# Nanobody variants against a DUF1048 domain-containing protein from *Terrisporobacter*

Target, a DUF1048 domain-containing protein from *Terrisporobacter*: MNIKEIIEEKKEWKAHMARVKALPKDYQIVYKEIQKYIFKVGTVEAKDSMDLLLGIVDFFEEGAALSKEVLEVTGSDVAAFCDDLMKN

Starting nanobody, numbered sequentially along the chain: EVQLVESGGGLVQAGGFLRLSCELRGSFFNLYNMAWFRQAPGKEREFVAGMDPSGNPTEFVKGRFTISRDNAKSTVYLQMSSLKPEDTAIYFCARDVLRVIKTSTSAYDYWGRGTQVTVSS

Backbone model:
């Protein structure tokens, strides 16, 4: 991986986290628990984990824009939510 | 651009079968509640079936209509059997971020353009 590619990946991650920081606080808290869960469950490739996390931010932005509470969109069992995200 | 694209509608004789499909394009499908509604001429749009992200269905036309989802294809299906003229309607696909299936149109914020189902006697 060359220096240009490394800089671009860092920019993408920074932009992603800026989207997370713009969410309501309760959404940010649940996002952090989801991120920990996804990395714990063993998605070892960064690209696959990033695709899942991008999908979550898109979903959370929609829920927040519609004034839904975060647990209304994830349910109280956040691990089950993550498992549904990863189903094929 | 996010799109819900319904297909599979058409003209069918009473007693016949149809399979409607709804593909979500431009968005990650797996997390959404997916639902089918229908609207007959002169009537309000009504809930037909829904399926949560866990695969749990809620079906109002019991014994005749079955909902299923295929996350790999980002598609929800409505298998329609024993069709009757009273099933004639525009069938709409909808999605929602809420975890629990809701049967009110006001609970759904994103809709497809619909597909016409016409059942002749």
């Amino acid at each position: 991986m060359n220096i240009k590619e490394i800089i671009e990946e860092k920019k993408e991650w920074k932009a992603h986290m800026a989207r997370v920081k713009a969410l309501p606080k309760d959404y940010q808290i649940v996002y952090k628990e989801i991120q920990k869960y996804i990395f714990k469950v063993g998605t070892v490739e960064a690209k696959d984990s990033m695709d899942l996390l991008l999908g979550i931010v898109d979903f959370f932005e929609e829920g927040a824009a519609l004034s839904k509470e975060v647990l209304e969109v994830t349910g109280s069992d956040v691990a089950a939510f993550c498992d549904d995200l990863m189903k094929n | 651009e996010v799109q819900l694209v319904e297909s599979g509608g058409g003209l069918v004789q009473a007693g016949g079968f149809l399979r409607l499909s709804c593909e979500l394009r431009g968005s990650f499908f797996n997390l959404y509640n997916m639902a089918w509604f229908r609207q007959a001429p002169g009537k309000e749009r009504e809930f037909v079936a829904g399926m949560d992200p866990s695969g749990n269905p809620t079906e109002f036309v019991k014994g005749r209509f079955t909902i299923s989802r295929d996350n790999a294809k980002s598609t929800v299906y409505l298998q329609m059997s024993s069709l009757k003229p009273e099933d004639t309607a525009i069938y709409f696909c909808a999605r929602d971020v809420l975890r629990v299936i809701k049967t009110s149109t006001s609970a759904y914020d994103y809709w497809g353009r619909g597909t016409q189902v016409t059942v002749s006697s």

Everything said here about structures and effects comes from a structural model; it is likely, but has not been tested by experiment.

## 1. D109L

The first variant changed D109, near the end of the binder's CDR3, to leucine. In the starting design, which was the current lead, D109 packed against the target's L66. The swap is predicted to be deleterious, so D109 stayed. The new leucine still rested on L66, so the contacts do not explain the loss: a greasy side chain beside a greasy neighbor looks reasonable on paper.

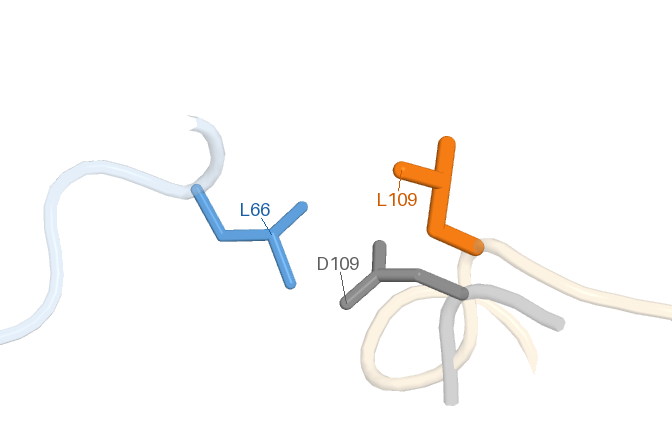
Close-up of D109L with the target's L66; the old side chain is gray, the new one orange and the target blue. Throughout, dashed lines are the polar contacts of just the one model drawn; the text follows the consensus of the predictions, so the two can differ.

## 2. S54T

S54 sits in CDR2. Its side chain hydrogen-bonded to the target's D84, while its backbone made a second hydrogen bond, to K87. Threonine keeps the hydroxyl and adds one methyl group. The model predicted much lower affinity, and the current lead was unchanged. Residue 54 could no longer be placed with confidence, so its new contacts are unknown. Perhaps there is little room here for even a small gain in bulk.

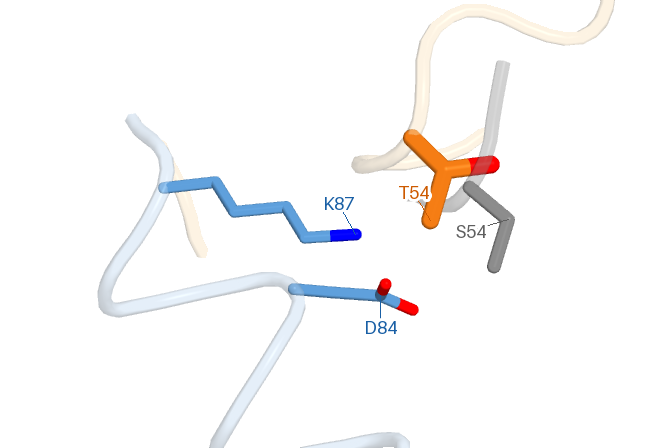
Close-up of S54T beside the target's D84 and K87.

## 3. N30R, D109T

Two swaps came together. In CDR1, N30 used its side chain to hydrogen-bond to the backbone of the target's L85 and K87; in CDR3, D109 lay against L66. The pair is predicted to be beneficial, and both swaps were carried into the current lead. R30 kept both hydrogen bonds and also packed on L85, whereas T109 only grazed E62 and L66. Arginine's longer side chain probably accounts for the added contact at position 30, but the two swaps were never separated, so neither can claim the gain.

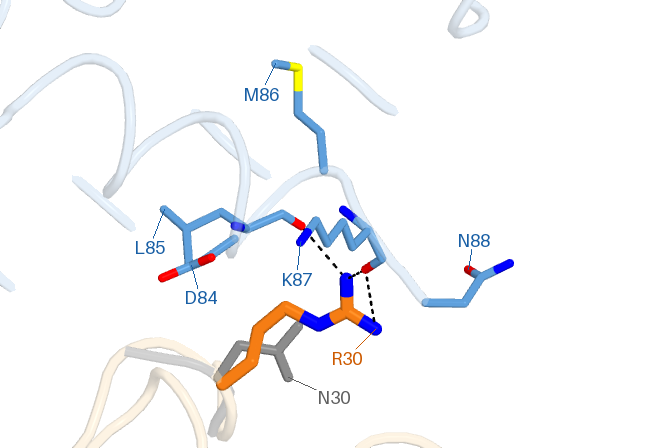
Close-up of N30R near the target's D84, L85, M86, K87 and N88.

## 4. R99P

R99, in CDR3, was among the busiest residues in the current lead. It formed a salt bridge with the target's D84, shared a backbone-to-backbone hydrogen bond with E72, and packed on V73, T74 and G75. Its replacement by proline is predicted to destabilize the complex severely, and R99 was kept. P99 touched only E72, and the neighboring L98 lost its own contact there. Proline has no charge to pair with D84, which likely explains much of the damage.

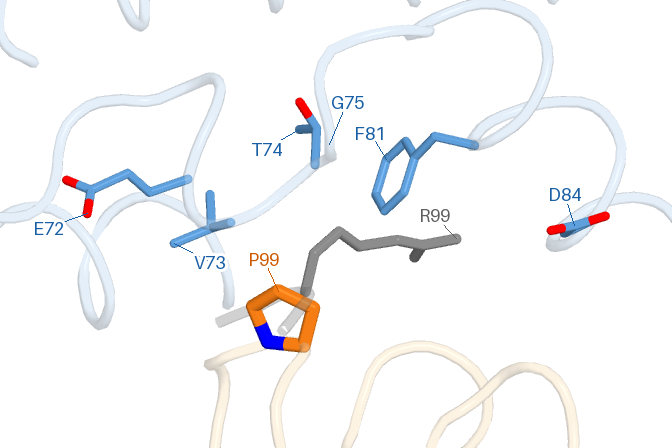
Close-up of R99P with the target's E72, V73, T74, G75, F81 and D84.

## 5. L31N, Y32L

This variant altered two neighbors in CDR1. L31 was buried among the target's G55, I56, F59, F81 and L85, and Y32 lay against F59. Predicted affinity dropped sharply, and neither swap was kept. The model could not settle on a position for either new side chain. Polar asparagine seems a poor match for such a greasy patch, and leucine gives up the tyrosine ring, but this pairing cannot say which change did more harm.

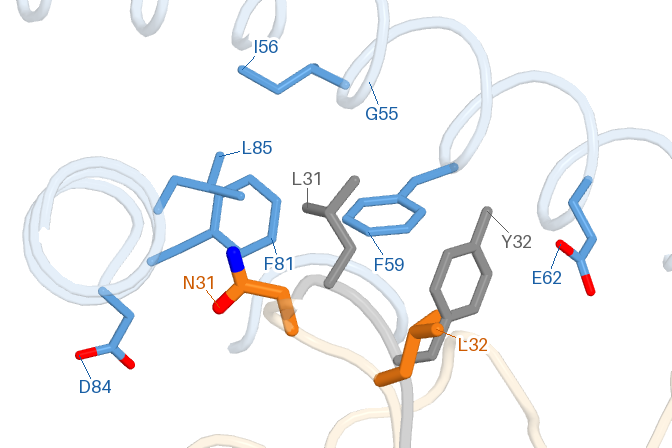
Close-up of L31N and Y32L with the target's G55, I56, F59, E62, F81, D84 and L85.

## 6. Y32A

Here Y32 alone was cut back to alanine, removing the ring that packed on the target's F59. The result is predicted to be strongly deleterious, so the tyrosine remained. A32 made only a glancing contact with F59. Elsewhere L98 picked up V73 and R99 picked up F81, while L31 lost G55 and V97 lost V73. The likely reason is the lost aromatic surface, which those small gains did not replace.

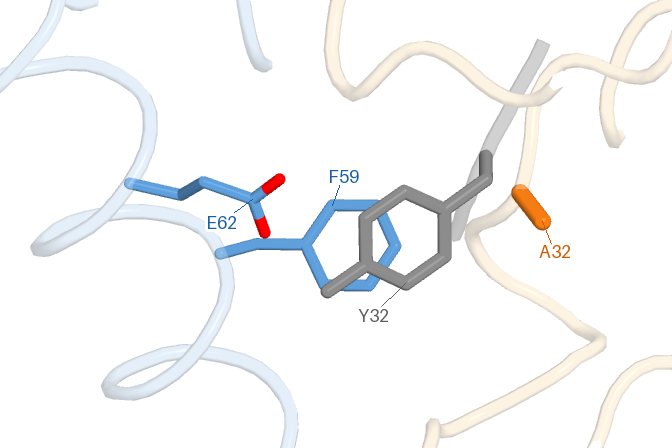
Close-up of Y32A beside the target's F59 and E62.

## 7. F28Y

F28, at the start of CDR1, packed on the target's L52 and G55. Tyrosine keeps the ring and adds a hydroxyl. The swap is predicted to stabilize the complex, and Y28 joined the current lead. It held on to L52 and G55 and reached D51 as well, while R30 gained a hydrogen bond to the backbone of D84. A ring with a polar edge plausibly suits a spot where greasy and acidic residues meet.

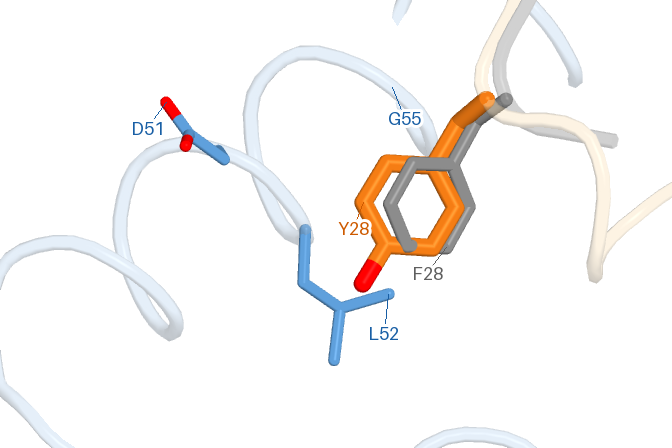
Close-up of F28Y with the target's D51, L52 and G55.

## 8. R99P

The same proline swap was tried again, now with Y28 in place. R99 still had its salt bridge with the target's D84 and its backbone pairing with E72, and it packed on V73, T74, G75 and F81. Once more the model expected far weaker binding, and the arginine stayed. P99 kept only E72 and V73, and L98 again lost E72. The missing charge remains the simplest explanation.

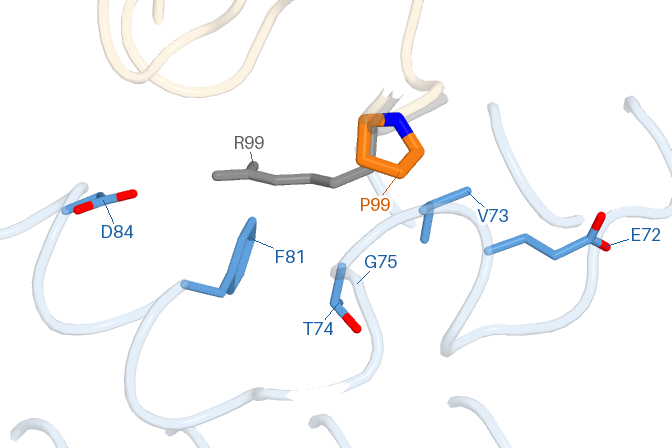
Close-up of R99P, on the lead carrying Y28, with the target's E72, V73, T74, G75, F81 and D84.

## 9. L31R

L31 was still packed among the target's G55, I56, F59, F81 and L85 when it was changed to arginine, a longer and positively charged residue. The swap is predicted to be highly deleterious, and leucine was retained. No reliable position emerged for R31, so its contacts cannot be described. A charge is probably costly to bury among so many nonpolar side chains.

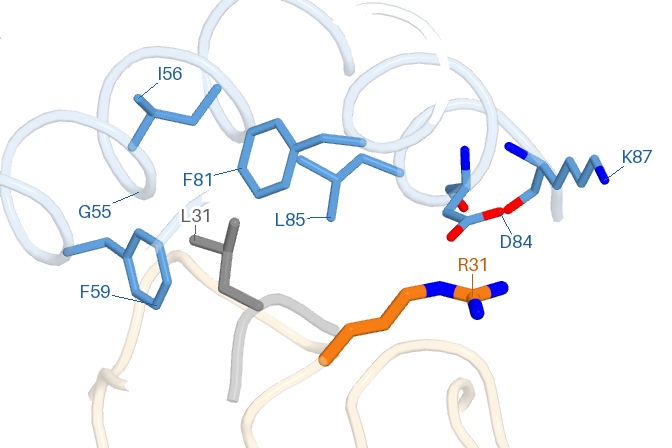
Close-up of L31R, laid onto the earlier design's pose, with the target's G55, I56, F59, F81, D84, L85 and K87.

## 10. L98N

L98, in CDR3, lay over the target's K68 and E72, two charged residues. Asparagine is similar in size but polar. Predicted affinity is higher for this variant, and N98 entered the current lead. It gave up E72 but packed on K68 and hydrogen-bonded to it, and V97 gained a contact with K68 too. A polar side chain probably makes a better partner for a lysine than a purely greasy one.

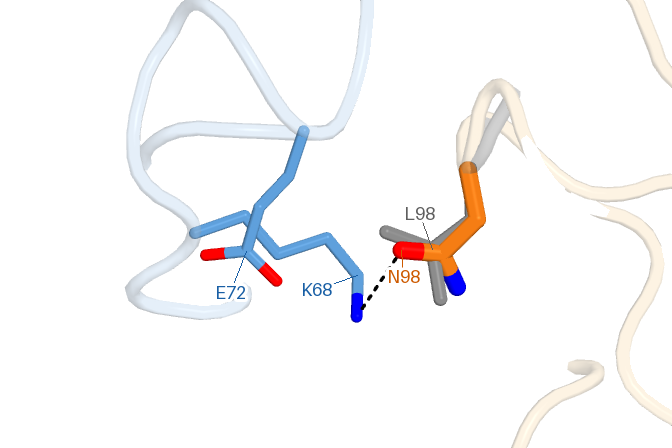
Close-up of L98N with the target's K68 and E72.

## 11. Y32F, N98G

Two swaps were combined again. Y32F removed only the hydroxyl from the ring on the target's F59, and N98G removed the side chain that bonded to and packed on K68. Together they are predicted to destabilize the complex badly, and neither was adopted. F32 still packed on F59, while G98 only skimmed F59, E72 and V73. New links to K68 appeared, a salt bridge from D96 and a backbone hydrogen bond from V97, yet they did not rescue the variant. Losing the asparagine side chain may have mattered, but the share due to each swap is unknown.

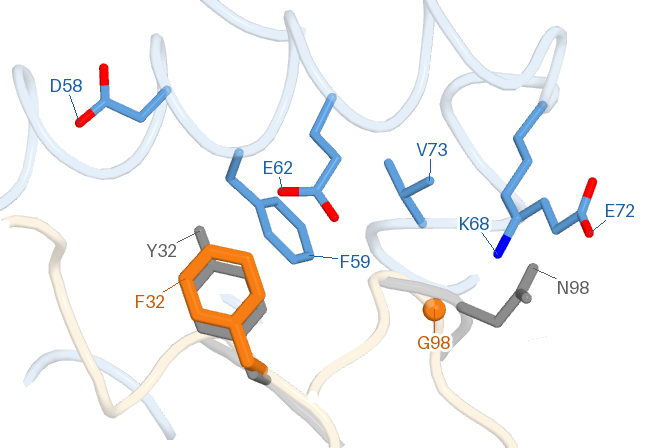
Close-up of Y32F and N98G with the target's D58, F59, E62, K68, E72 and V73.

## 12. R99P

With N98 in the background, R99 was changed to proline once more. The arginine held its salt bridge to the target's D84 and its backbone hydrogen bond with E72, and packed on T74 and G75. The predicted effect was again strongly deleterious, leaving R99 in place. P99 touched E72, V73 and G75, but N98 no longer packed on K68. Reasonable packing evidently did not make up for the lost charge pair.

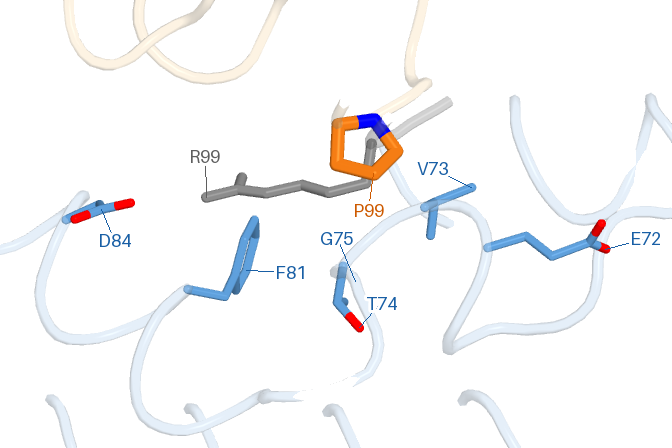
Close-up of R99P, on the lead carrying N98, with the target's E72, V73, T74, G75, F81 and D84.

## 13. T103V

T103 lies in a part of CDR3 that made no lasting contact with the target. Valine has nearly the same shape but lacks the hydroxyl. The swap is predicted to be neutral, and it was not carried forward. V103 made no lasting contact either, which fits the lack of effect.

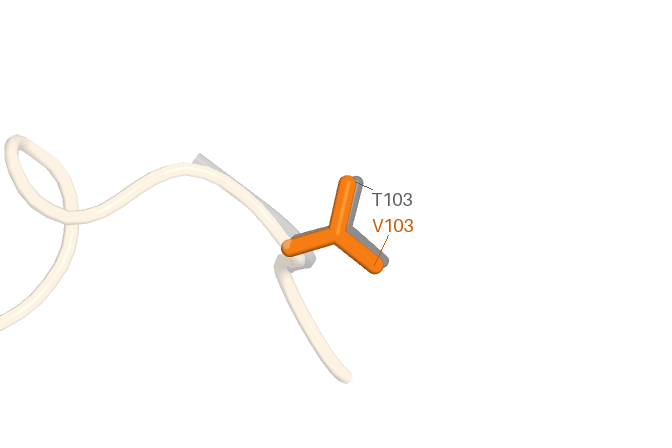
Close-up of T103V, where no target residue is close enough to be drawn.

## 14. N98L, I101V

This variant returned position 98 to leucine, giving up the hydrogen bond to the target's K68, and trimmed I101, which had no steady contact, to valine. The pair is predicted to be deleterious, so N98 and I101 both stayed. L98 packed on K68 and E72, T109 gained L66, and R99 lost G75. The loss agrees with the earlier gain from leucine to asparagine, although any contribution from I101V was not isolated.

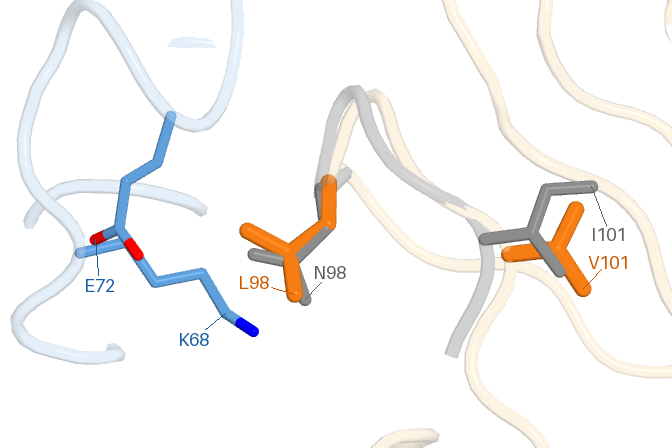
Close-up of N98L and I101V with the target's K68 and E72.

## 15. D52S

D52, in CDR2, had no steady contact with the target, and serine replaced its negative charge with a small polar group. Predicted affinity was essentially unchanged, and the aspartate was kept. S52 did not touch the target either, so the charge seems to matter little here.

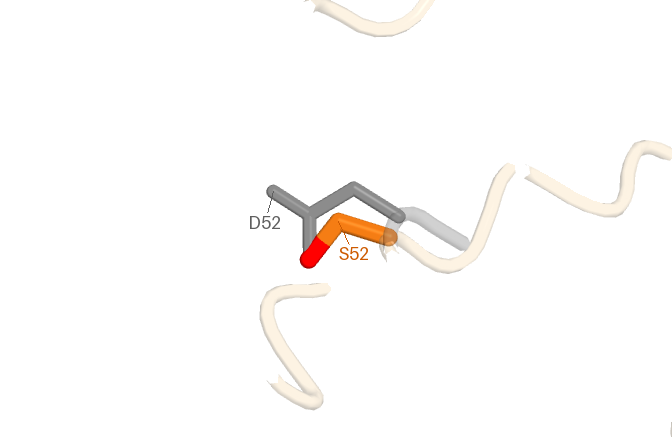
Close-up of D52S, where no target residue is close enough to be drawn.

## 16. T58A, R99P

T58A, at a CDR2 position without steady target contact, was paired with R99P, which removed the salt bridge to the target's D84 and the backbone hydrogen bond with E72. The combination is predicted to be deleterious, and the current lead stood. A58 made no steady contact; P99 packed on E72, V73 and G75, and N98 stopped packing on K68. The loss of R99's charge is the likelier cause, given how proline fared there alone, but T58A was not tested by itself.

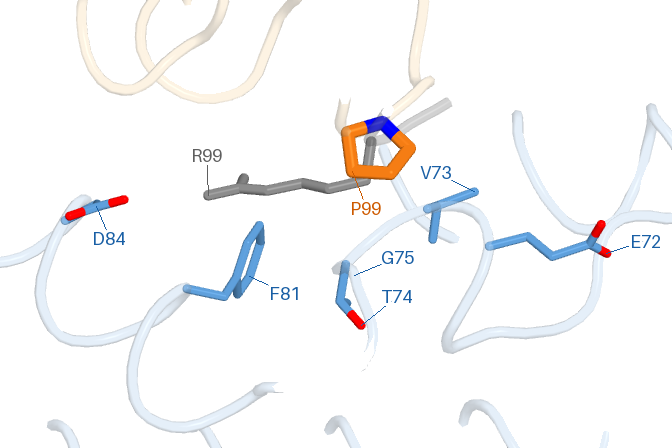
Close-up of R99P, made together with T58A, with the target's E72, V73, T74, G75, F81 and D84.

## 17. Y110G

Y110, at the end of CDR3, packed on the target's E62. Glycine removes the whole side chain. Lower affinity is predicted, and the tyrosine was kept. G110 had no steady contact. T109 compensated in part, hydrogen-bonding to E62 and packing on L66, but N98 no longer packed on K68. The missing bulk of the ring is the probable reason.

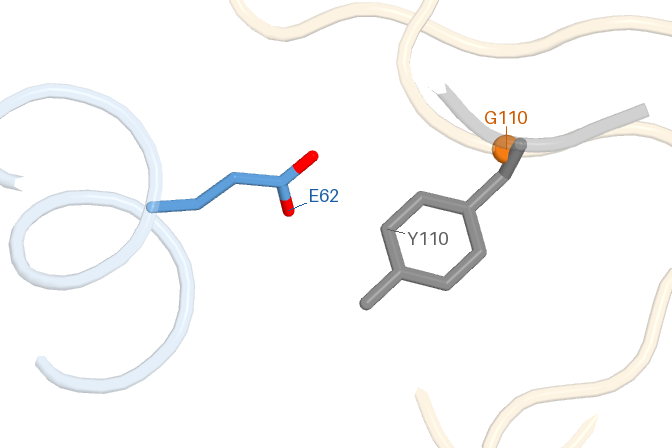
Close-up of Y110G beside the target's E62.

## 18. S54D, Y110L

S54 hydrogen-bonded to the target's D84, and Y110 packed on E62; they became aspartate and leucine. The double swap is predicted to be severely destabilizing, and neither change was accepted. D54 placed a negative charge close to D84, also negative, and L110 had no steady contact. R99 lost its backbone hydrogen bond with E72 as well. Repulsion between the two acids is a likely contributor, though the swaps were not separated.

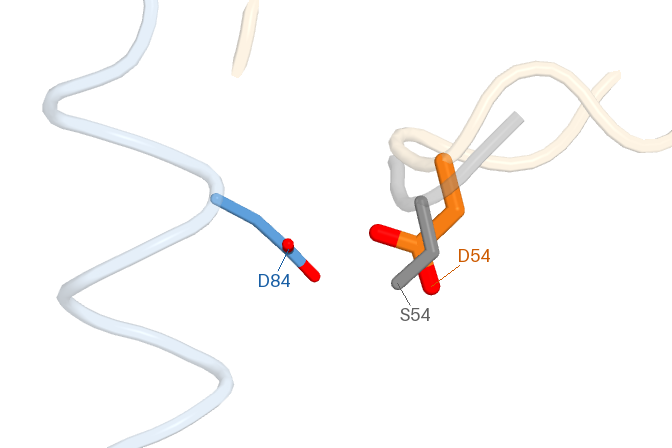
Close-up of S54D beside the target's D84.

## 19. R95Y

R95, at the start of CDR3, formed a salt bridge with the target's E62. Tyrosine can still hydrogen-bond but carries no positive charge. The model predicted a large loss of affinity, and R95 stayed. Y95 did hydrogen-bond to E62, as did Y32, but Y110 lost its packing there. For this acidic residue, a hydrogen bond seems a weak substitute for a full opposite charge.

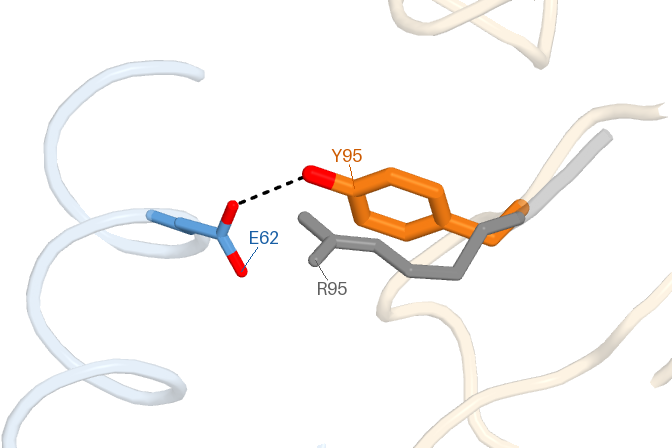
Close-up of R95Y beside the target's E62.

## The final design

The best design carries F28Y, N30R, L98N and D109T, and its predicted affinity is far higher than that of the starting nanobody.

Final nanobody: EVQLVESGGGLVQAGGFLRLSCELRGSYFRLYNMAWFRQAPGKEREFVAGMDPSGNPTEFVKGRFTISRDNAKSTVYLQMSSLKPEDTAIYFCARDVNRVIKTSTSAYTYWGRGTQVTVSS

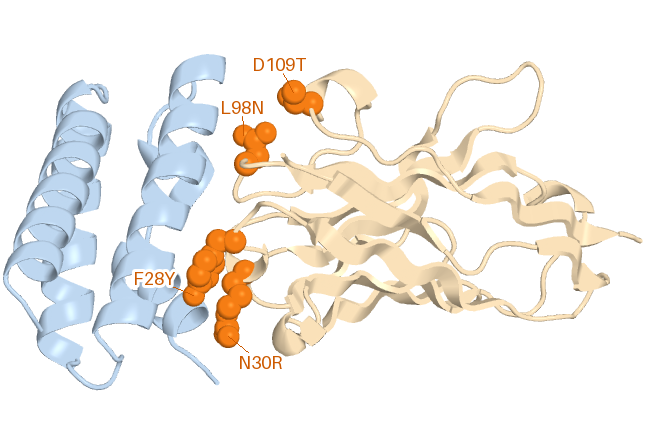
The whole final complex, with the target pale blue, the binder pale orange and the side chains that differ from the start shown as orange spheres.

## What this target wants from a binder

The predictions favor a greasy center ringed by matched charges. At the center, L31 fills a pocket lined by the target's G55, I56, F59, F81 and L85, and should stay nonpolar; arginine there was strongly disfavored. Beside it, Y32 should keep its ring against F59, since alanine was costly. Whether its hydroxyl matters is open, because phenylalanine was tried only alongside another swap.

Around that center, the target's acids call for positive charge. R99 faces D84, and proline lost out every time it was tried. R95 faces E62, where tyrosine was a poor replacement. S54 should stay small and uncharged: threonine alone was harmful, and aspartate, tested with a second swap, brought like charges together.

At the edges, position 28 favors tyrosine over phenylalanine, position 98 favors asparagine over leucine beside K68, and position 110 favors tyrosine over glycine. Arginine at 30 and threonine at 109 worked as a pair, so their separate worth is unknown, though leucine at 109 was disfavored. Positions 52 and 103, which do not touch the target, tolerated the swaps tried and offered no gain.

The things to avoid, then, are charge in the greasy pocket, negative charge near D84, extra bulk at position 54, and the loss of either arginine that pairs with an acid.